A methionine on one of the target's strands sits at the centre of this site, where several aromatic side chains of the starting binder gather around it. The target is a glycosyltransferase family 2 protein from an endosymbiont of Riftia pachyptila, possibly a single domain, and the binder is a 73-residue miniprotein. All complexes described here are modelled, so every binding outcome is a prediction rather than a measurement.

Target sequence: MEKQVSGRIAESDGMGVPPVSLIIVNHDAGPMLADCIASSLDQAEEIIVVDNASSDNSLALLEARFPAESHIHLIRNRTNLGFAAACNIGLERARGDYLMFLNPDCLLELGCVARLVSAHKSYTDTGMVGGLLLNPSGT

Starting binder sequence: MKYNIYLENGEELRIRSLSEKKKPEVEELEDNKSFRIKFKDGSEAQFSFLVKKKDFSKIVEFDNGKGIIFKFK

Computed backbone of the complex, before any changes:
Amino acid sequence: MEKQVSGRIAESDGMGVPPVSLIIVNHDAGPMLADCIASSLDQAEEIIVVDNASSDNSLALLEARFPAESHIHLIRNRTNLGFAAACNIGLERARGDYLMFLNPDCLLELGCVARLVSAHKSYTDTGMVGGLLLNPSGT
Amino acid sequence: MKYNIYLENGEELRIRSLSEKKKPEVEELEDNKSFRIKFKDGSEAQFSFLVKKKDFSKIVEFDNGKGIIFKFK
């Protein structure tokens, strides 16, 4: 409560956070998962992590880094159900006006999600928009 | 229904991959309600797709997990 109420709501005014549920399917992503989520914290109303029975330390690292973050929701599957089934589990949980599916090895640059929402709104016939994926070197 | 890539605005829509990028192939299907997404080399795709929840139905697998279909209402 304290961290969420005092810091975020006051700073964001609620008007700056995209109305997006970010859905991330995790399977053994290691420390990349927490890095991905760190880049996303101020870009979505909620972050839904669907873990497909990871055996590594990715979830432990995530929970250690964000122990009290109330808009991060973790769903643990008992077995690896595959990507599509895990995405659909996140979809059933999601409450945002928009959904964004993001791999756990991606870092969002500042303002990325807001710009994707704007791109989606730019054309009346838009179904899906994607961002430009860059290699680690920036190409 | 269309798939739009927001490319080359350089400054604000970049998504950096921490691993070697595997760019998916996106195909608009003939029903105008679905996008087929193939994984190059059968590896996991690098996804950064945004859809409107009220228009979206579900994701299904095809080709033994080598690709997925984003289905709309």
């Amino acid at each position: 409560m304290e961290k969420q109420v005092s810091g975020r709501i006051a700073e964001s005014d609620g008007m700056g956070v995209p109305p997006v549920s970010l859905i991330i399917v995790n399977h053994d992503a290691g420390p990349m998962l927490a890095d991905c989520i760190a880049s996303s914290l101020d870009q979505a109303e909620e972050i839904i992590v669907v873990d497909n029975a990871s055996s590594d330390n990715s979830l432990a690292l995530l929970e250690a880094r964000f122990p009290a973050e109330s808009h991060i929701h973790l769903i643990r599957n008992r077995t690896n159900l595959g990507f599509a089934a895990a995405c659909n589990i996140g979809l059933e949980r999601a409450r945002g006006d928009y959904l964004m599916f993001l791999n756990p090895d991606c870092l969002l640059e500042l303002g990325c999600v807001a710009r994707l929402v704007s791109a989606h709104k730019s054309y009346t016939d838009t179904g899906m928009v994607g961002g430009l994926l860059l290699n680690p070197s920036g190409t | 229904m269309k798939y739009n890539i927001y490319l080359e605005n350089g400054e604000e829509l970049r998504i950096r991959s921490l691993s070697e990028k595997k760019k998916p192939e996106v195909e608009e299907l003939e029903d105008n309600k679905s996008f087929r997404i193939k994984f190059k080399d059968g590896s996991e795709a690098q996804f950064s797709f945004l859809v409107k929840k009220k228009d979206f139905s579900k994701i299904v697998e095809f080709d033994n997990g080598k690709g997925i279909i984003f289905k709309f209402k």

## Step 1: N4A and S19G

Binder Asn4 hydrogen-bonds to target Thr126 and pairs its backbone with Met128 and Gly130, while binder Ser19 hydrogen-bonds to target Asp105. With both mutated, predicted binding is essentially unchanged. Ala4 rests against Met128 and Gly19 only grazes Pro136, so the lost bonds appear dispensable or offset. The starting design remains the current lead.

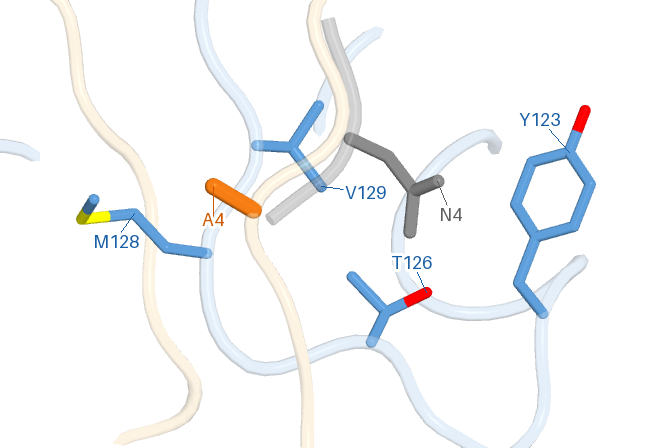
N4A beside target Tyr123, Thr126, Met128 and Val129, with the old side chain gray, the new one orange and target residues blue. Each close-up shows one of several predicted models, with close polar atoms joined by dashes; the description keeps to bonds found in a majority of the models.

## Step 2: S17A and F72R

Binder Ser17 pairs its backbone with target Leu134, and binder Phe72 lies against target Gly127. The mutations are predicted to weaken binding and are dropped. Ala17 keeps the pairing, whereas Arg72 finds no stable partner. Losing an aromatic ring over the glycine is a plausible cause, though not tested alone.

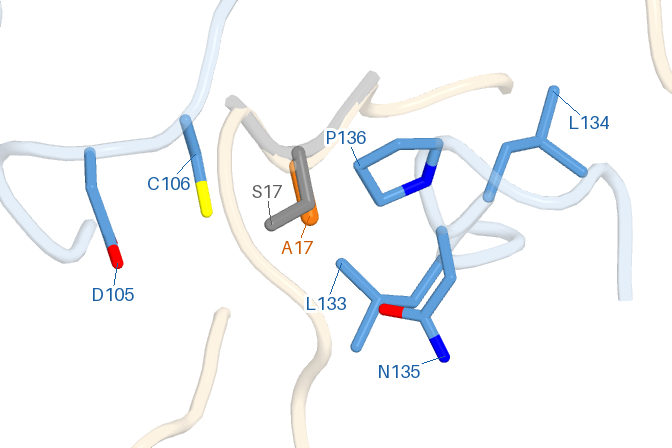
S17A near target Asp105, Cys106 and Leu133 to Pro136.

## Step 3: I59M and E61H

Binder Ile59 contacts target Ala84, Cys87 and Phe101, with a backbone hydrogen bond to Asn88; binder Glu61 skims Gly82 to Ala84. Predicted binding stays about level, and the lead stands. Met59 retains these contacts, suggesting room for another flexible hydrophobic residue. His61 settles against Phe83 and Ala84 without evident net benefit.

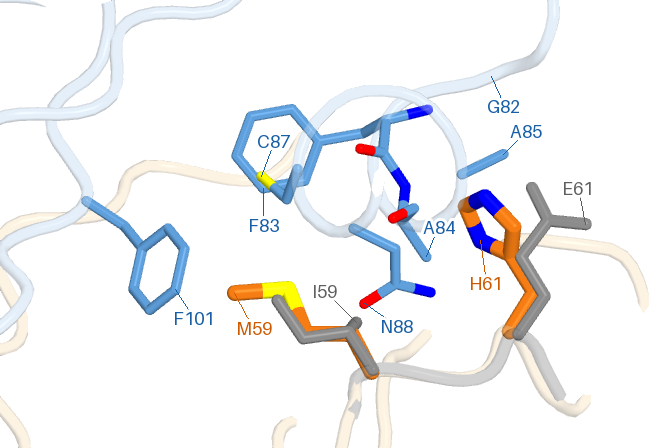
I59M and E61H with target Phe83, Ala84, Cys87, Asn88 and Phe101.

## Step 4: E12W, K53R and I59Y

Binder Glu12 forms a salt bridge with target Arg115, binder Lys53 contacts target Ala94, Asp97 and Leu99, and Ile59 occupies the patch just described. Predicted binding is greatly reduced, and the set is discarded. Trp12 trades the salt bridge for contact with Leu132, Arg53 reaches Arg95 and Gly96, and Tyr59 leaves its patch for Gly127 and Met128. Tyrosine may be too bulky where isoleucine and methionine fit, but the other mutations could also contribute.

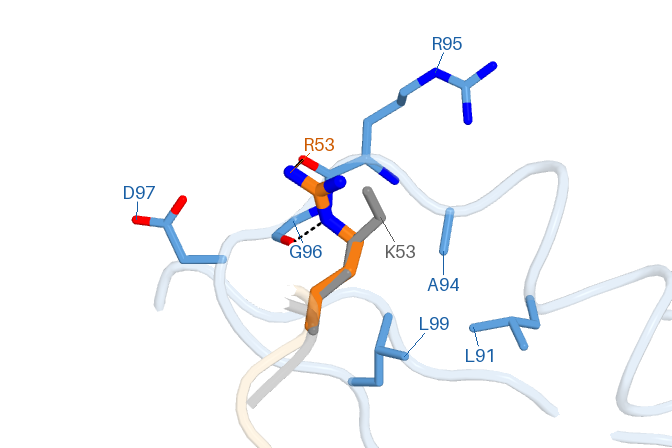
K53R with target Leu91, Ala94 to Asp97, and Leu99.

## Step 5: L13S

Binder Leu13, in a loop, leans on Cys112, Arg115 and Leu116 of a target helix. Serine here is predicted to strengthen binding, and this design becomes the current lead. Ser13 still touches Leu116 and adds a backbone hydrogen bond with Leu132, while binder Asn4 gains backbone bonds with target Asp125 and Gly127. The smaller side chain probably lets the loop approach the target strand closely enough to pair.

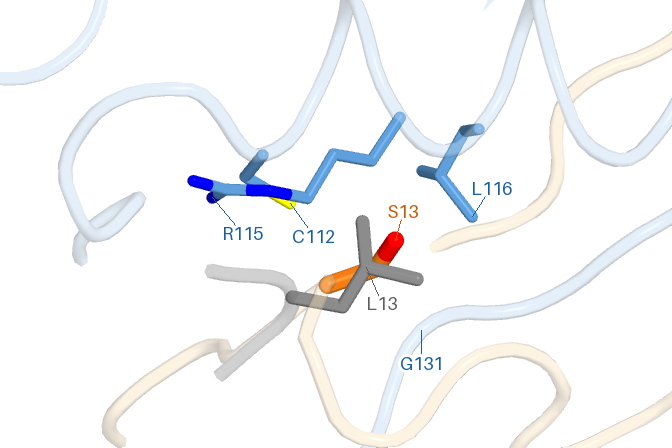
L13S with target Cys112, Arg115, Leu116 and Gly131.

## Step 6: F49I

Binder Phe49 pairs its backbone with target Phe101 and covers Met128 and Gly130. The mutation leaves predicted binding much the same and is not kept. Ile49 preserves the pairing and the Met128 contact, so a nonaromatic hydrophobic residue seems sufficient.

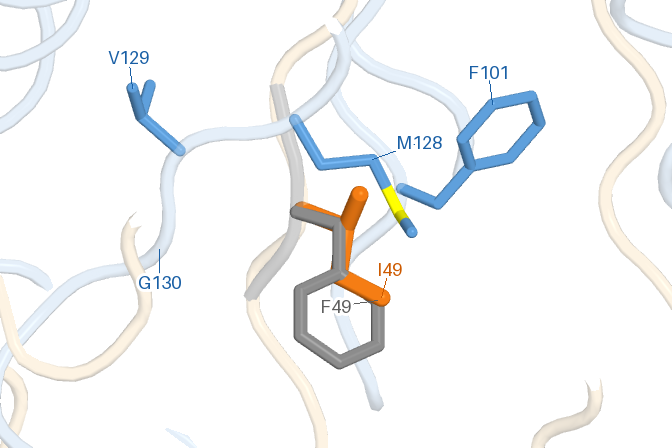
F49I with target Phe101, Met128, Val129 and Gly130.

## Step 7: R14K

Binder Arg14 contacts target Leu134 and holds Glu109 through both a backbone bond and a salt bridge. With lysine, predicted binding is unchanged, so the lead keeps arginine. Lys14 loses the salt bridge but retains the rest, suggesting that backbone pairing and packing matter more here.

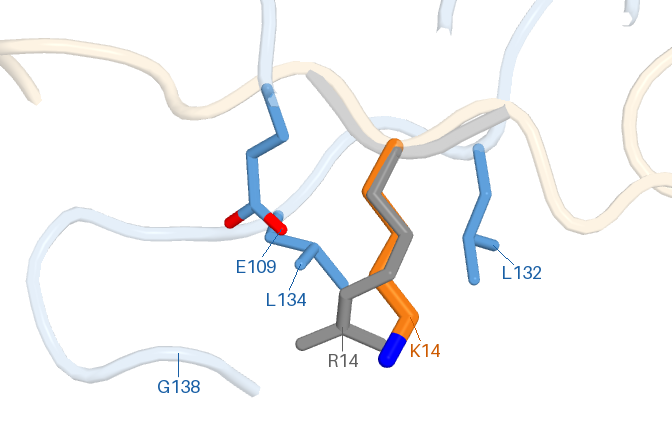
R14K with target Glu109, Leu132 and Leu134.

## Step 8: K21M

Binder Lys21 lies along target Leu133 to Asn135, hydrogen-bonding to Leu133 and Asn135. No clear change in binding is predicted, and the lead stays. Met21 covers the same stretch without those bonds, so a long aliphatic chain may be all this position needs.

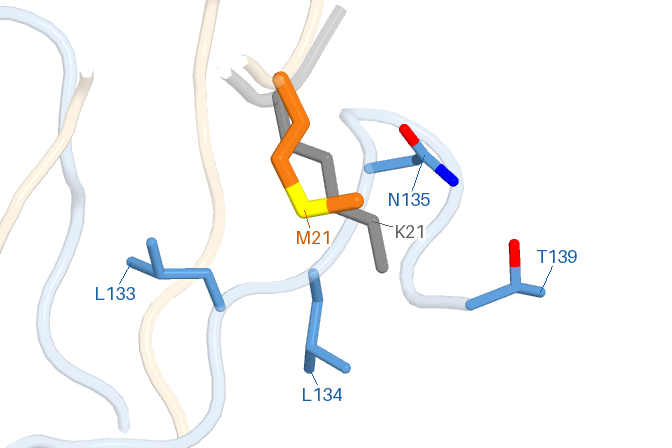
K21M with target Leu133, Leu134, Asn135 and Thr139.

## Step 9: E44S and K53L

Binder Glu44 has no lasting target contact, while binder Lys53 touches target Ala94 and Leu99 and pairs with the Asp97 backbone. Predicted binding holds steady, and neither mutation is retained. Ser44 also stays clear of the target. Leu53 keeps the Asp97 and Leu99 contacts, implying that a positive charge is unnecessary.

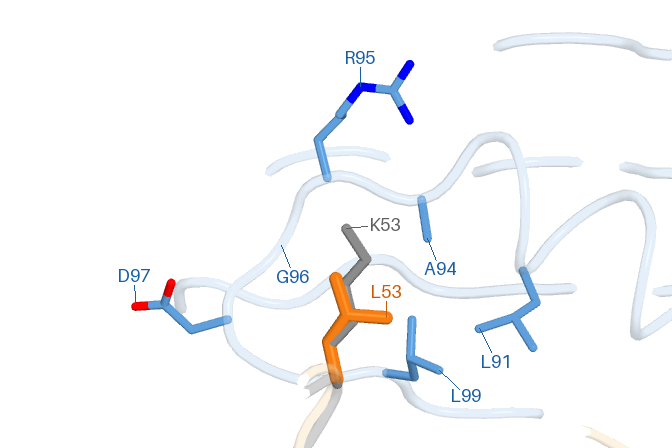
K53L with target Leu91, Ala94 to Asp97, and Leu99.

## Step 10: I5F and V60E

Binder Ile5 rests on target Met128, and binder Val60 only brushes target Ala84. Predicted binding is improved, and both mutations join the lead. Phe5 spans Gly127 as well as Met128, and neighbouring binder residues Asn4 and Tyr6 gain hydrogen bonds to the target's Thr124 backbone. Glu60 remains peripheral, making the broader aromatic surface the likelier contributor, although the effects are not separated.

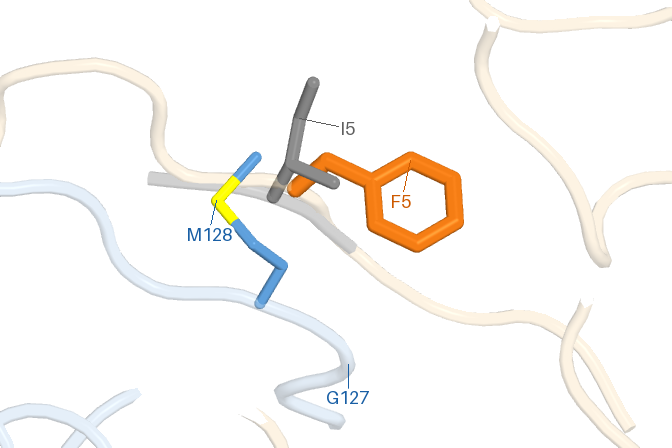
I5F with target Gly127 and Met128.

## Step 11: S48V and K66D

Binder Ser48 hydrogen-bonds to the backbone of target Gly131 through both its own backbone and its hydroxyl; binder Lys66 has no steady partner. This pair is predicted to weaken binding and is set aside. Val48 contacts Leu102 but loses the Gly131 bonds, and Asp66 stays off the interface. A branched side chain without a hydroxyl may suit this spot poorly, though an indirect effect of the charge reversal is possible.

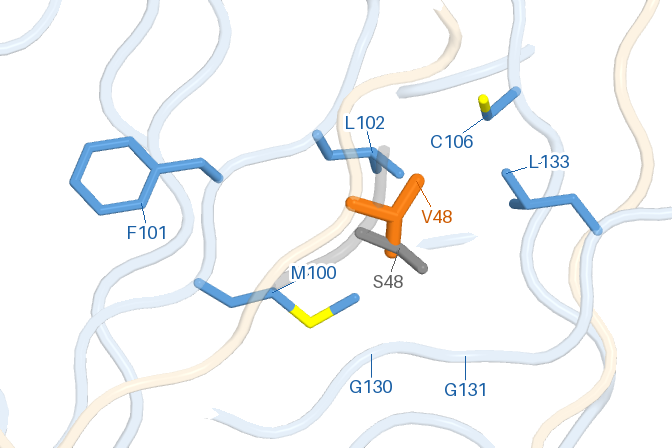
S48V with target Leu102, Cys106, Gly130, Gly131 and Leu133.

## Step 12: Y3K, A45M and F47I

Binder Tyr3 touches target Gly127. Binder Ala45 and Phe47 both make backbone hydrogen bonds to target Asn103, and Phe47 also contacts Phe83 and Phe101. Together the mutations are predicted to strengthen binding, and all are carried forward. Lys3 still touches Gly127, Met45 reaches Phe83, and Ile47 keeps the aromatic partners while pairing with the Asn103 backbone. Elsewhere, binder Glu8 gains a salt bridge with target Arg115. Better packing around Phe83 may help, but no single mutation can be credited.

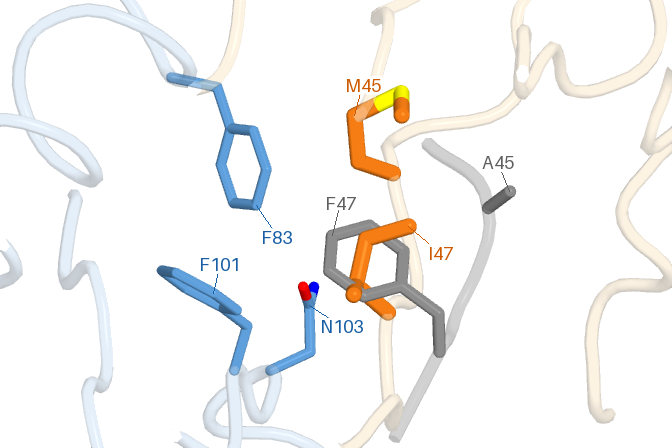
F47I and A45M with target Phe83, Phe101 and Asn103.

## Step 13: K54L and F56M

Binder Lys54 makes marginal contact with target Asp97, and binder Phe56 bridges target Leu91 and Phe101. Predicted binding is reduced, so the lead is unaltered. Leu54 has no stable contact, and Met56 reaches only Leu91. The lost ring-to-ring packing with Phe101 is a reasonable suspect, though Leu54 may share responsibility.

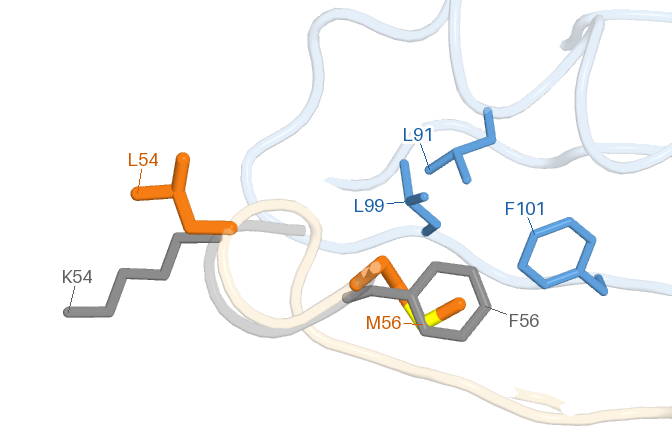
F56M and K54L with target Leu91, Leu99 and Phe101.

## Step 14: S57V

Binder Ser57 sits at the fringe of target Leu91. Valine leaves predicted binding unchanged and is not adopted. It stays equally distant, which probably explains why the added hydrophobicity brings nothing.

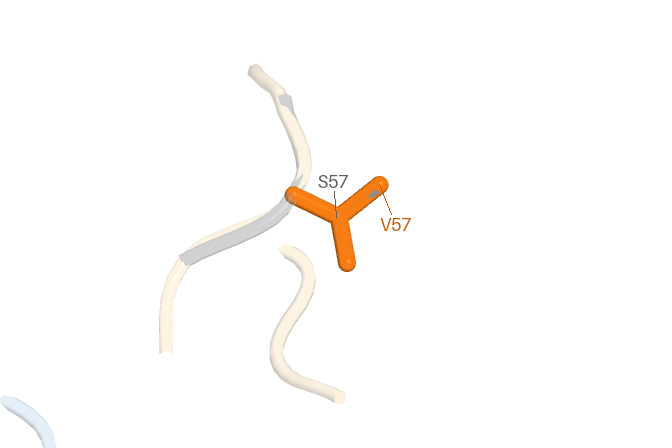
S57V, with no target residue close enough to be drawn.

## Step 15: F5I and L7I

Binder Phe5 contacts target Met128, and binder Leu7, on the same strand, contacts target Gly130. These mutations are predicted to weaken binding sharply and are discarded. Both isoleucines keep those partners, so the local contacts do not explain the size of the drop. Further away, binder Arg14 loses its salt bridge with target Glu109. The direction agrees with step 10 in favouring Phe5, but neither step isolates it.

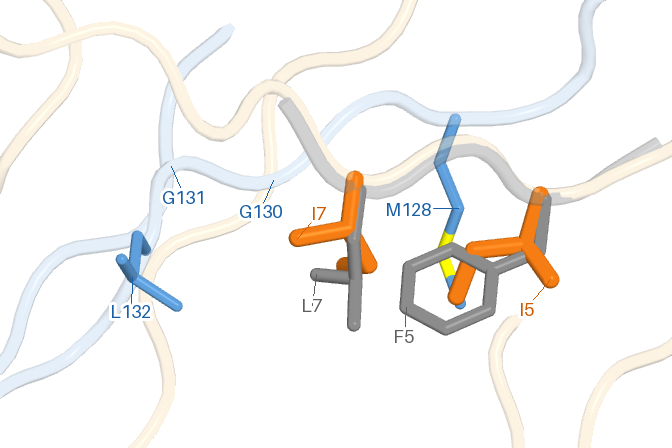
L7I and F5I with target Met128, Gly130, Gly131 and Leu132.

## Step 16: N9D and S13Y

Binder Asn9 just grazes target Leu132, whose backbone pairs with binder Ser13. Predicted binding is reduced, and the mutations are not kept. Asp9 remains marginal. Tyr13 preserves the pairing and presses against Arg115, Leu116 and Ala119, while binder Glu8 loses its salt bridge with Arg115. Tyrosine may crowd out that glutamate, consistent with serine also outperforming leucine here, although Asp9 could contribute.

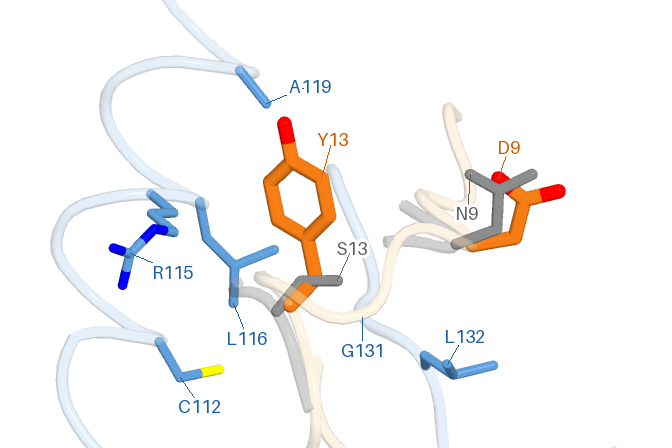
S13Y and N9D with target Arg115, Leu116, Ala119 and Leu132.

## The resulting design

The best design is the lead from step 12, carrying Y3K, I5F, L13S, A45M, F47I and V60E. Its predicted binding is greatly improved over the start, and its interface is modelled with confidence.

Final binder sequence: MKKNFYLENGEESRIRSLSEKKKPEVEELEDNKSFRIKFKDGSEMQISFLVKKKDFSKIEEFDNGKGIIFKFK

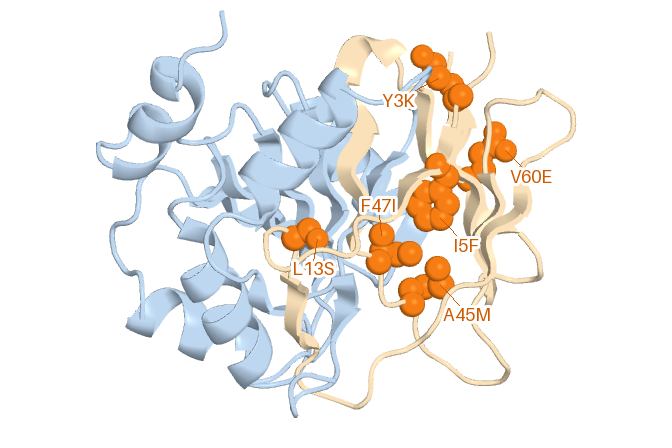
The whole final complex, with the target pale blue, the binder pale orange and side chains that differ from the start as orange spheres.

## What the target wants

The predictions favour a binder that pairs with the target's strands through backbone hydrogen bonds. Binder positions 4 to 8 follow target Asp125 to Leu132, positions 13 to 18 engage Leu132 to Leu134 and Asp105 to Glu109, and positions 47 to 53 follow Asp97 to Asn103.

Hydrophobic side chains complete the interface. The favoured binder has Phe5, Leu7 and Phe72 over target Gly127 to Gly130, Met45 and Ile47 against target Phe83, and Phe56 against target Leu91 and Phe101. Binder Ile15 and Leu50 also pack widely but are untested. Position 49 accepts phenylalanine or isoleucine, and position 59 isoleucine or methionine. Serine is favoured at 13, possibly leaving room for binder Glu8 to reach target Arg115, and also at 48. Positions 14, 21, 53 and 57 tolerate some change.

The predictions caution against bulky residues at 13, tyrosine at 59, valine at 48, isoleucine at both 5 and 7, and removing the rings at 56 or 72. Apart from the preference for serine over leucine at 13, these warnings come from combined mutations and remain inferences.